# Antibody substitutions against a DUF5666 domain-containing protein

The target is a DUF5666 domain-containing protein from an Acidobacteriaceae bacterium.

Target sequence: MKKFVFGSLMAVSLCSFAAFADQLTGYVSDAHCGSAHSSPSEANSKCIDKCLKGGSDPVLVSNGKVMKFDADSKDKAAALAGKNVTVDGTVDGDVIKVNTIEEAKESK

Starting antibody Fv, numbered sequentially along each chain: VH: QVQLVQSGAEVKKPGSSVKVSCKASGYTFTDYFINWVRQAPGQGLEWMGEINPLYGSTYYNEKFKAKATITADKSTSTAYMELSSLRSEDTAVYYCARGEMGPPFGLDYWGQGTTVTVSS VL: DIQMTQSPSSLSASVGDRVTITCRASQDVDDYLNWYQQKPGKAPKLLIYYADTLQSGVPSRFSGSGSGTDFTFTISSLQPEDIATYFCQQSDTYPYTFGGGTKVEIK

In silico complex, binder last:
């Protein structure tokens, strides 16, 4: 579980309302190919695009693990197919609910 | 050497089912797709579907999705295709073929084919 | 589905002749076009992939060209062992689809 920690009472909510989110990094592949594709390339992008058009669901390959996206998150993930991404969201088991997803920054 | 060896010819009655096997050797079975292709007597080639043996994930040609079930057993490096509710028009040679999980997606090695004959 | 139209459906040629087979896709398949040879009673054999690249161990008299929708397969000098049916197949888009085949005979 890559989740926040929530402390004690709301009286300690002295700062503005805080939303706790996990950040994940990984590569957007598809469920048919899975972790056979784990980094950007034209070849990998072609394979993933073909599989998504064929009805495969997008997945995140993160630290060698294949994670799914929930139904509301799939379109956002598919838009970044074949790219390294940073995901802000919540994780329940191996399923990600995306708050935001964007292409990972190249430098550092 | 890469090799795909299929199970032997089958003669079946209408309404029955058949399960064709395709045993792979000479490469890492889970690194490549297995495709199934049919050829009816005197006719051309039809792509039926594809499996990723690592995950069991399949794609079917819509034409065959109600007829065929494609599976793989990675512990024995063997792919299978089961044809259900056989009819005379299912009489054909069925091939398995290896495909790369990336471009150029060619079917580079083929099994010898399995003849399935459906007769009443 | 992408329709692959292959021409001619059959041809007869003499040993040493140049043989040309065409394949037309109903929509753009880039260079994801493969050619297979099937001898009577045998499984298909991949000869050419990615439109123009020879598979390892395939004689250099076989060649392919084209991109997009129009593709050509050529045997520069027909040999007796080239009696076979030849198929094009697109691998750009699921489902993969084959041309109707070209039966090549020696006259």
């Amino acid at each position: 579980m890559k989740k926040f920690v929530f402390g004690s009472l709301m009286a300690v909510s002295l700062c503005s309302f805080a939303a706790f989110a996990d950040q994940l990094t990984g590569y957007v592949s598809d469920a048919h190919c899975g972790s056979a594709h784990s980094s950007p390339s034209e070849a990998n992008s072609k394979c993933i695009d073909k599989c998504l058009k064929g009805g495969s669901d997008p997945v995140l390959v993160s630290n060698g693990k294949v994670m799914k996206f929930d139904a509301d998150s799939k379109d956002k993930a598919a838009a970044l197919a074949g790219k390294n991404v940073t995901v802000d969201g919540t994780v329940d088991g191996d399923v990600i609910k995306v708050n935001t997803i964007e292409e990972a920054k190249e430098s550092k | 050497q890469v090799q795909l060896v299929q199970s032997g010819a089958e003669v079946k009655k209408p309404g029955s089912s058949v399960k064709v096997s395709c045993k792979a050797s000479g490469y890492t079975f889970t690194d490549y797709f297995i495709n199934w292709v049919r050829q009816a007597p005197g006719q051309g080639l039809e792509w039926m579907g594809e499996i990723n043996p690592l995950y069991g994930s399949t794609y079917y040609n819509e034409k065959f999705k109600a007829k065929a079930t494609i599976t793989a057993d990675k512990s024995t490096s063997t792919a299978y295709m089961e044809l259900s509710s056989l009819r005379s028009e299912d009489t054909a040679v069925y091939y398995c073929a290896r495909g790369e999980m990336g471009p150029p997606f060619g079917l580079d090695y083929w099994g010898q084919g399995t003849t399935v004959t459906v007769s009443s | 589905d992408i329709q692959m139209t292959q021409s001619p459906s059959s041809l007869s040629a003499s040993v040493g002749d140049r043989v040309t087979i065409t394949c037309r896709a109903s929509q753009d398949v880039d260079d994801y076009l493969n050619w297979y040879q099937q001898k009577p009673g045998k499984a298909p054999k991949l000869l050419i992939y990615y439109a123009d690249t020879l598979q390892s161990g395939v004689p250099s008299r076989f060649s392919g060209s084209g991109s997009g929708t129009d593709f050509t397969f050529t045997i520069s000098s027909l040999q007796p062992e080239d009696i076979a049916t030849y198929f094009c197949q697109q691998s750009d888009t699921y489902p993969y689809t084959f041309g109707g085949g070209t039966k090549v005979e020696i006259k």

All structures and binding effects described here are computed predictions, not experimental findings.

## Mutant 1

What follows from heavy-chain Ser57→Gln / light-chain Tyr94→Leu?

The pair is predicted to be severely damaging. In the parent sequence, Ser57 in CDR-H2 hydrogen-bonds to target His32, while Tyr94 in CDR-L3 rests against target Lys50 and Cys51. The mutant cannot be placed reliably, so crowding by glutamine and loss of the aromatic ring are only possible explanations.

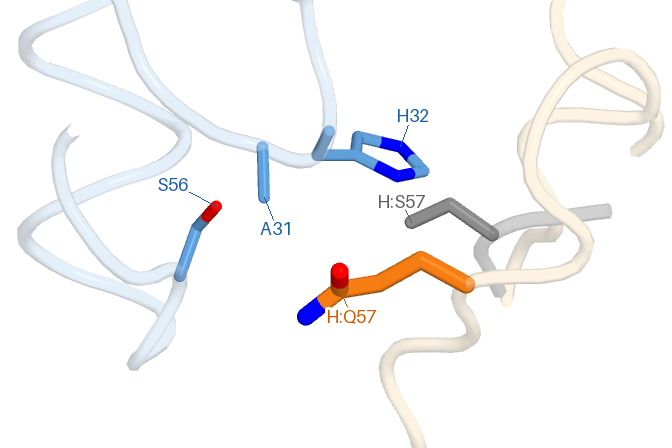
Heavy-chain Ser57→Gln near target Ala31, His32 and Ser56, with the old side chain gray, the new one orange and target residues blue. In every panel, a dashed line is a polar contact in that particular model; some don't hold up in repeat predictions, and the text doesn't count them.

## Mutant 2

How does heavy-chain Glu50→Val / Ser57→Asn / Met101→Leu fare?

It is predicted to be very harmful. Glu50 and Ser57 normally hydrogen-bond to target His32, and the backbone of Met101 in CDR-H3 bonds to target His37. Valine cannot replace glutamate's polar group, but without a trustworthy model of the complex, the cause remains open.

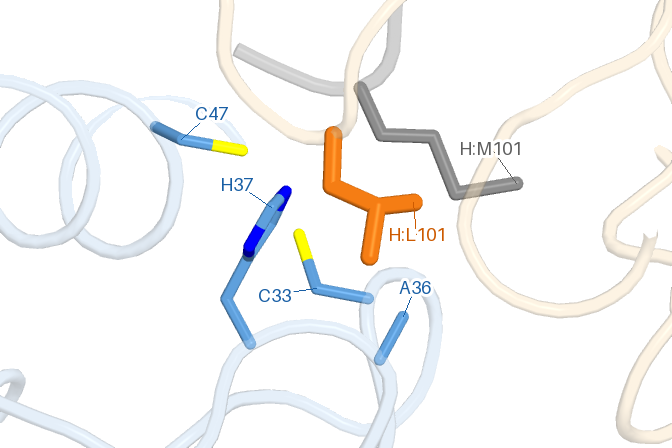
Heavy-chain Met101→Leu with target Cys33, Ala36, His37 and Cys47.

## Mutant 3

What happens with heavy-chain Asn52→Ser / Met101→Gln / light-chain Tyr32→His?

These substitutions are predicted to be highly damaging, and no dependable binding arrangement emerges. Serine may be too short to copy the bond from Asn52 in CDR-H2 to the backbone of target His32. Histidine offers target Lys46 a smaller ring than Tyr32 in CDR-L1 does, and glutamine makes position 101 more polar.

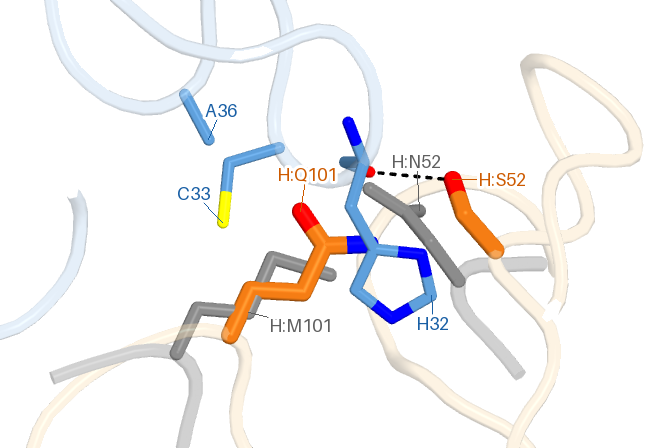
Heavy-chain Met101→Gln / Asn52→Ser with target His32, Cys33 and Ala36.

## Mutant 4

What is the effect of heavy-chain Phe105→Arg / light-chain Ser91→Glu / Tyr96→Trp?

The effect is predicted to be very harmful, with the mutant's position left uncertain. Phe105 in CDR-H3 lies against helical target residues Lys46, Cys47 and Lys50, where arginine's positive charge may be unwelcome. In CDR-L3, Ser91 only grazes target Lys50, but Tyr96 hydrogen-bonds to it through a hydroxyl that tryptophan lacks.

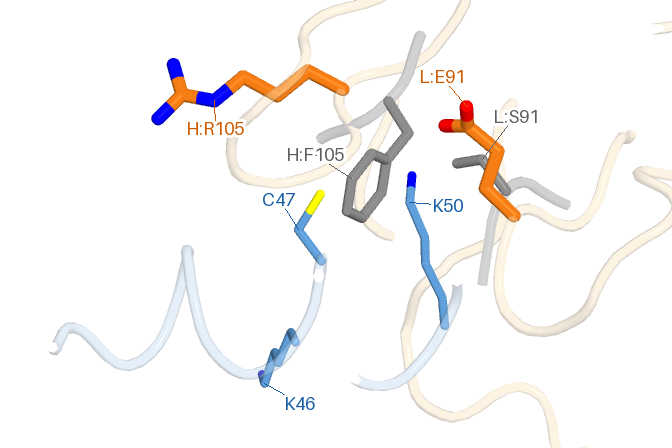
Heavy-chain Phe105→Arg / light-chain Ser91→Glu with target Lys46, Cys47 and Lys50.

## Mutant 5

How does heavy-chain Tyr55→Glu / light-chain Gln55→Glu compare with the parent sequence?

It is predicted to be advantageous and becomes the parent sequence. Like the tyrosine, heavy-chain Glu55 in CDR-H2 lies against target Gly34 and hydrogen-bonds to the side chain and backbone of target Ser35, a role that suits a carboxylate. Light-chain position 55 in CDR-L2 has no lasting contact before or after.

Heavy-chain Phe33 gains contact with target Cys47, and heavy-chain Asn52 gains a bond to the backbone of target Cys33. Light-chain Asp92 loses its backbone bond to target Lys46. Neither substitution can be credited alone.

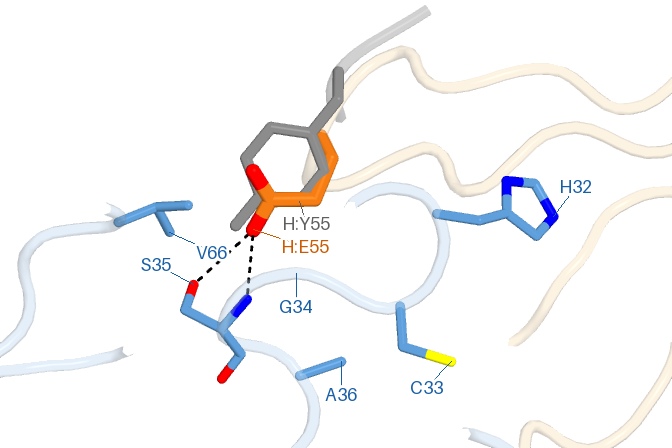
Heavy-chain Tyr55→Glu beside target His32 through Ala36 and Val66.

## Mutant 6

What does heavy-chain Phe105→Ser / light-chain Ser91→Leu / Asp92→Leu do?

The combination is predicted to be severely damaging and yields no reliable complex. Serine removes the ring that covers the target helix, while Leu92 cannot keep aspartate's salt bridge to target Lys46. Leu91 also adds nonpolar bulk near target Lys50. Any of these could contribute.

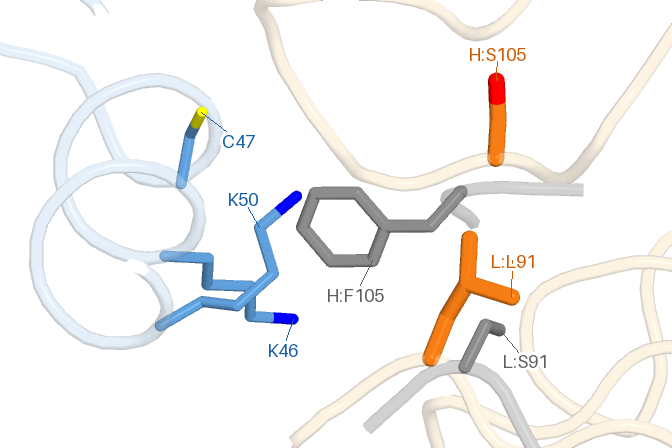
Heavy-chain Phe105→Ser / light-chain Ser91→Leu with target Lys46, Cys47 and Lys50.

## Mutant 7

What comes of heavy-chain Glu55→Tyr / light-chain Tyr94→Phe / Tyr96→Glu?

The set is predicted to be tolerated, with essentially no change, so the parent sequence stays. Phe94 keeps the contacts with target Lys50 and Cys51, suggesting that the hydroxyl is dispensable. Glu96 replaces tyrosine's hydrogen bond and packing with a salt bridge to target Lys50.

Tyr55 retains the bonds to target Ser35 and reaches target Val66. New contacts form elsewhere, but those gained by heavy-chain Phe33 and Asn52 in mutant 5 disappear, so gains and losses may cancel.

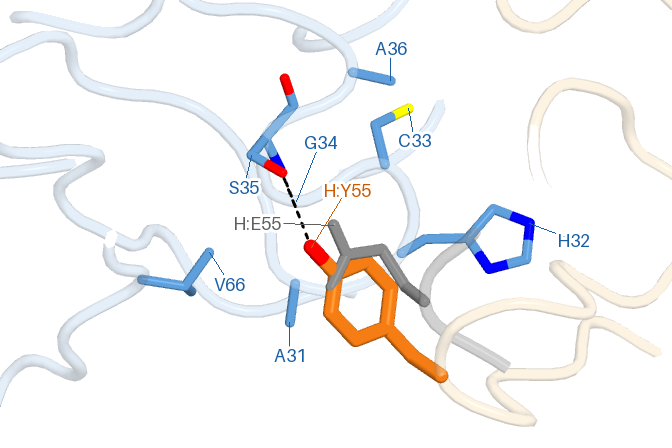
Heavy-chain Glu55→Tyr beside target Ala31 through Ala36 and Val66.

## Mutant 8

How does the antibody respond to heavy-chain Asn52→Leu / Leu54→Trp / Met101→Lys?

This mutant is predicted to be very harmful to binding, and its placement is unresolved. Leucine cannot reproduce Asn52's bonds to the backbone of target His32 and Cys33. Tryptophan adds bulk where Leu54 only brushes target Ser35 and Ala36, and lysine adds charge near target His37.

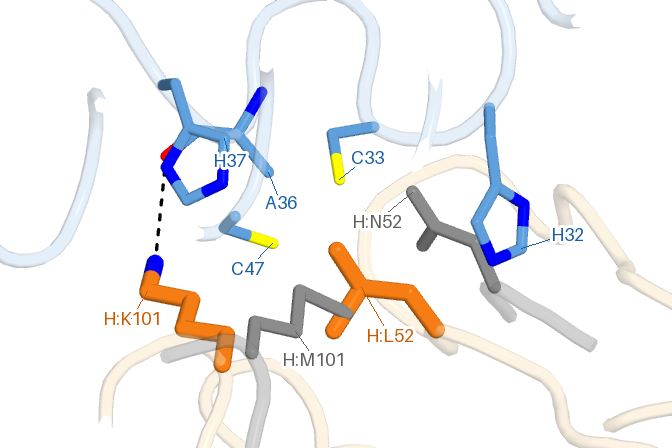
Heavy-chain Met101→Lys / Asn52→Leu with target His32, Cys33, Ala36, His37 and Cys47.

## Mutant 9

What is expected of heavy-chain Leu54→Lys / light-chain Tyr94→Asp?

Together they are predicted to be harmful. Asp94 forms a salt bridge with target Lys50 but gives up tyrosine's packing against Lys50 and Cys51. Lys54, like the leucine, makes only marginal contact with target Ser35. The charge pair may be a poor exchange for an aromatic surface.

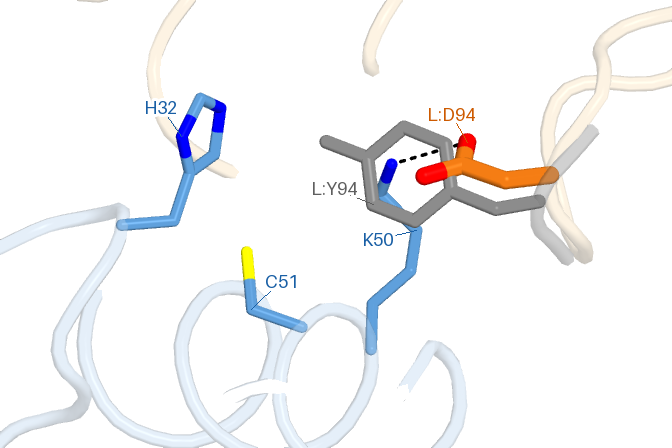
Light-chain Tyr94→Asp with target His32, Lys50 and Cys51.

## Mutant 10

What happens with light-chain Tyr32→Trp / Asp92→Glu?

The change is predicted to be damaging. Trp32 still leans on target Lys46, but Glu92 loses the salt bridge to that lysine and merely skims target Lys50. Although the charge is conserved, the longer side chain may position it poorly.

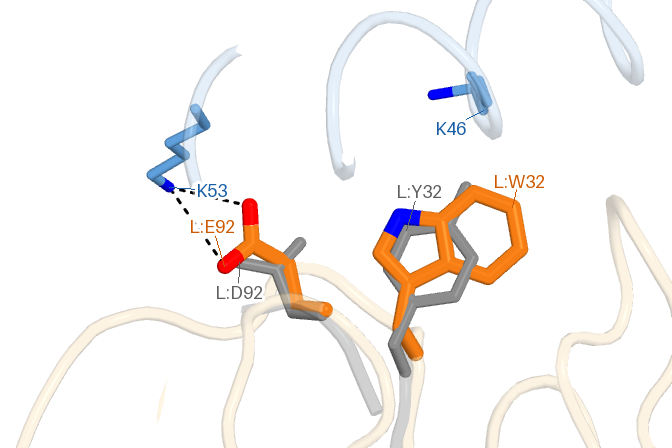
Light-chain Tyr32→Trp / Asp92→Glu with target Lys46 and Lys53.

## Mutant 11

How does heavy-chain Tyr59→Thr / light-chain Tyr96→Glu fare?

This pair is predicted to be helpful, and both substitutions enter the parent sequence. Tyr59 in CDR-H2 touches target Gly54 and bonds to its backbone, whereas the smaller threonine settles against target His32. Glu96 forms a salt bridge with target Lys50, and the backbone of light-chain Ser91 gains a bond to the same lysine.

Complementary charge plausibly helps. However, Glu96 also appears in mutant 7 with no net benefit, so the accompanying substitutions seem to matter.

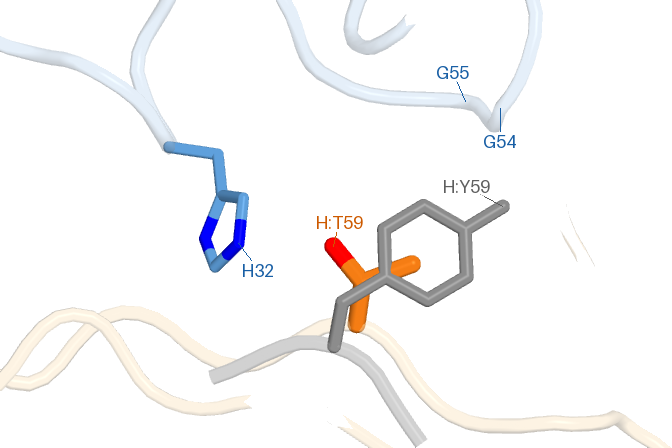
Heavy-chain Tyr59→Thr with target His32, Gly54 and Gly55.

## Mutant 12

What follows from heavy-chain Thr59→Leu / light-chain Tyr94→Asp?

The result is predicted to be harmful. Leu59 keeps the contact with target His32 and adds target Cys51. Asp94 touches target Lys50 and forms a salt bridge with it, but loses tyrosine's contacts with target Cys51 and Gly54. As in mutant 9, the missing ring is a likely cost, even though light-chain Asp92 regains its backbone bond to target Lys46.

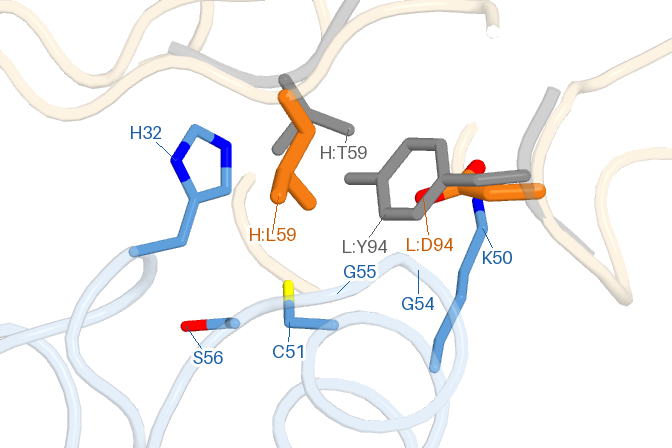
Light-chain Tyr94→Asp / heavy-chain Thr59→Leu with target His32, Lys50, Cys51 and Gly54.

## Mutant 13

What is the effect of heavy-chain Ile51→Ala / Gly106→Ser / light-chain Asp92→Asn?

The trio is predicted to be advantageous and is carried forward. Asn92 trades the salt bridge to target Lys46 for a hydrogen bond, keeping a polar partner of similar length. Position 51 in CDR-H2 still only grazes target His32, and position 106 in CDR-H3 still has no persistent contact.

Heavy-chain Leu54 now rests on target Ala36, while heavy-chain Ser57 rearranges its bonds to target His32 and loses its packing there. The loops may shift subtly, but the contacts do not clearly explain the gain.

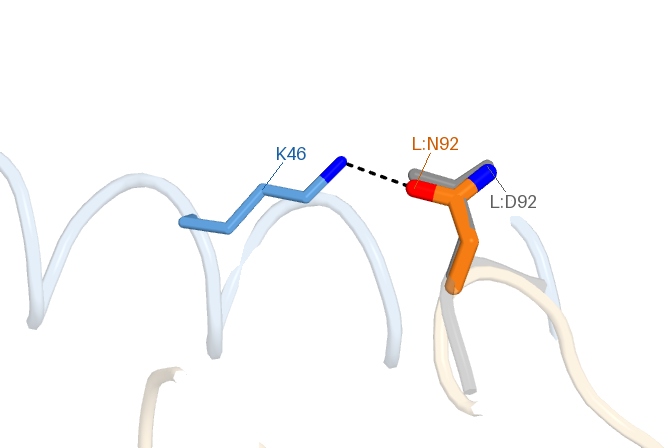
Light-chain Asp92→Asn with target Lys46.

## Mutant 14

What does heavy-chain Gly102→Asp / Phe105→Ser do in CDR-H3?

It is predicted to be severely damaging. Ser105 makes only faint contact with target Lys50, where phenylalanine covers Lys46, Cys47 and Lys50. Gly102 lies loosely by target Ala43 and Cys47, and aspartate instead brushes target His37 and Asn44. Heavy-chain Met101 also loses its backbone bond to target His37, suggesting a displaced loop as well as lost hydrophobic surface.

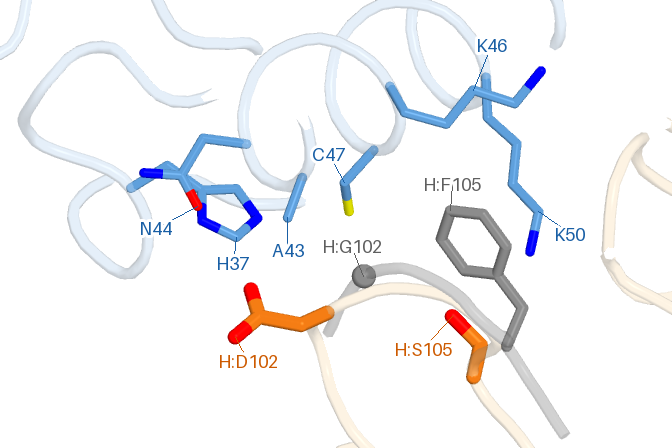
Heavy-chain Phe105→Ser / Gly102→Asp with target His37, Ala43, Asn44, Lys46, Cys47 and Lys50.

## Mutant 15

How does heavy-chain Glu55→Arg / Met101→Leu compare with the parent sequence?

These substitutions are predicted to be very harmful. Arg55 bonds to the backbone of target Ala31 and touches target Gly34 and Val66, but abandons the bonds to target Ser35. Leu101 loses the backbone bond to target His37 and sits only loosely nearby, so side-chain shape may matter even for a backbone contact.

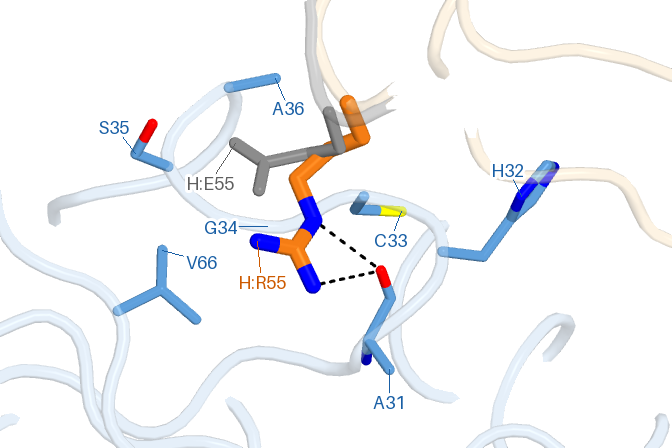
Heavy-chain Glu55→Arg beside target Ala31 through Ala36 and Val66.

## Mutant 16

What comes of heavy-chain Glu55→Arg / Ser57→Thr?

This combination is predicted to be highly damaging. Thr57 preserves serine's bonds to target His32 and adds packing, while Arg55 again swaps target Ser35 for the backbone of target Ala31. Arginine is the likelier culprit, since it cannot accept hydrogen bonds through its side chain as glutamate and tyrosine can.

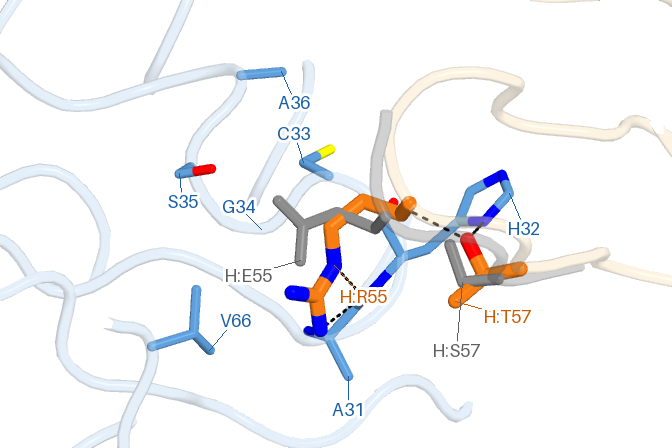
Heavy-chain Glu55→Arg / Ser57→Thr beside target Ala31 through Ala36 and Val66.

## Mutant 17

What is expected of light-chain Asp30→Lys / Tyr94→Leu?

The pair is predicted to be very harmful, and the mutant has no credible placement. Asp30 in CDR-L1 sits at the fringe of target Lys46, which a lysine could repel. Leu94 removes the ring lying across target Lys50, Cys51 and Gly54, echoing mutant 1.

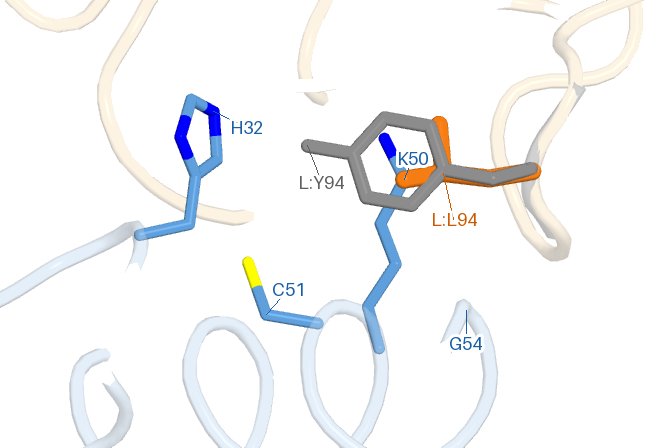
Light-chain Tyr94→Leu, laid onto the earlier design's pose, with target His32, Lys50, Cys51 and Gly54.

## Mutant 18

What happens with heavy-chain Asn52→Val / light-chain Tyr32→Asp?

The substitutions are predicted to be damaging. Val52 touches target His32 and Cys33 but cannot bond to their backbone as asparagine does. Asp32 loses tyrosine's contact with target Lys46 and forms no salt bridge. Bonds from heavy-chain Met101 to target His37 and light-chain Asn92 to target Lys46 also vanish, apparently outweighing new packing around target His32 and Cys33.

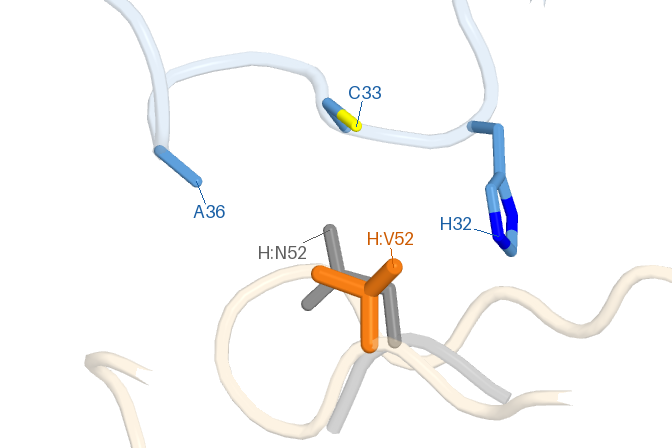
Heavy-chain Asn52→Val with target His32, Cys33 and Ala36.

## What this target wants from a binder

Mutant 13 is the best design overall, with a confidently modelled interface and predicted binding far better than at the start. It carries heavy-chain Ile51→Ala / Tyr55→Glu / Tyr59→Thr / Gly106→Ser and light-chain Gln55→Glu / Asp92→Asn / Tyr96→Glu.

Final sequence: VH: QVQLVQSGAEVKKPGSSVKVSCKASGYTFTDYFINWVRQAPGQGLEWMGEANPLEGSTTYNEKFKAKATITADKSTSTAYMELSSLRSEDTAVYYCARGEMGPPFSLDYWGQGTTVTVSS VL: DIQMTQSPSSLSASVGDRVTITCRASQDVDDYLNWYQQKPGKAPKLLIYYADTLESGVPSRFSGSGSGTDFTFTISSLQPEDIATYFCQQSNTYPETFGGGTKVEIK

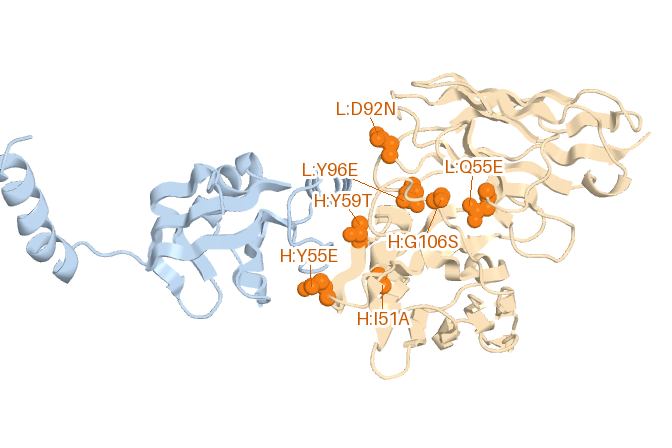
The final complex, with the target pale blue, the antibody pale orange and side chains that differ from the start as orange spheres.

Along the target loop from His32 to His37, the predictions favor hydrogen-bonding side chains: heavy-chain Glu50, Asn52 and Ser57 around His32, and an acceptor such as Glu55 facing Ser35. Heavy-chain Phe33, Leu54 and a compact Thr59 supply packing, while Met101 holds target His37 through its backbone.

On the target helix, they favor rings at heavy-chain Pro103 and Phe105 and light-chain Tyr32 and Tyr94, with phenylalanine also plausible at 94. The target's lysines suit well-placed polar partners, with light-chain Asn92 at Lys46 and Glu96 at Lys50.

Because every mutant combines substitutions, individual preferences remain inferences. The predictions argue against arginine at heavy-chain 55, replacing heavy-chain Asn52 or Met101, lengthening light-chain 92, and giving up an aromatic contact, particularly at heavy-chain 105 or light-chain 94, even when a salt bridge takes its place at 94.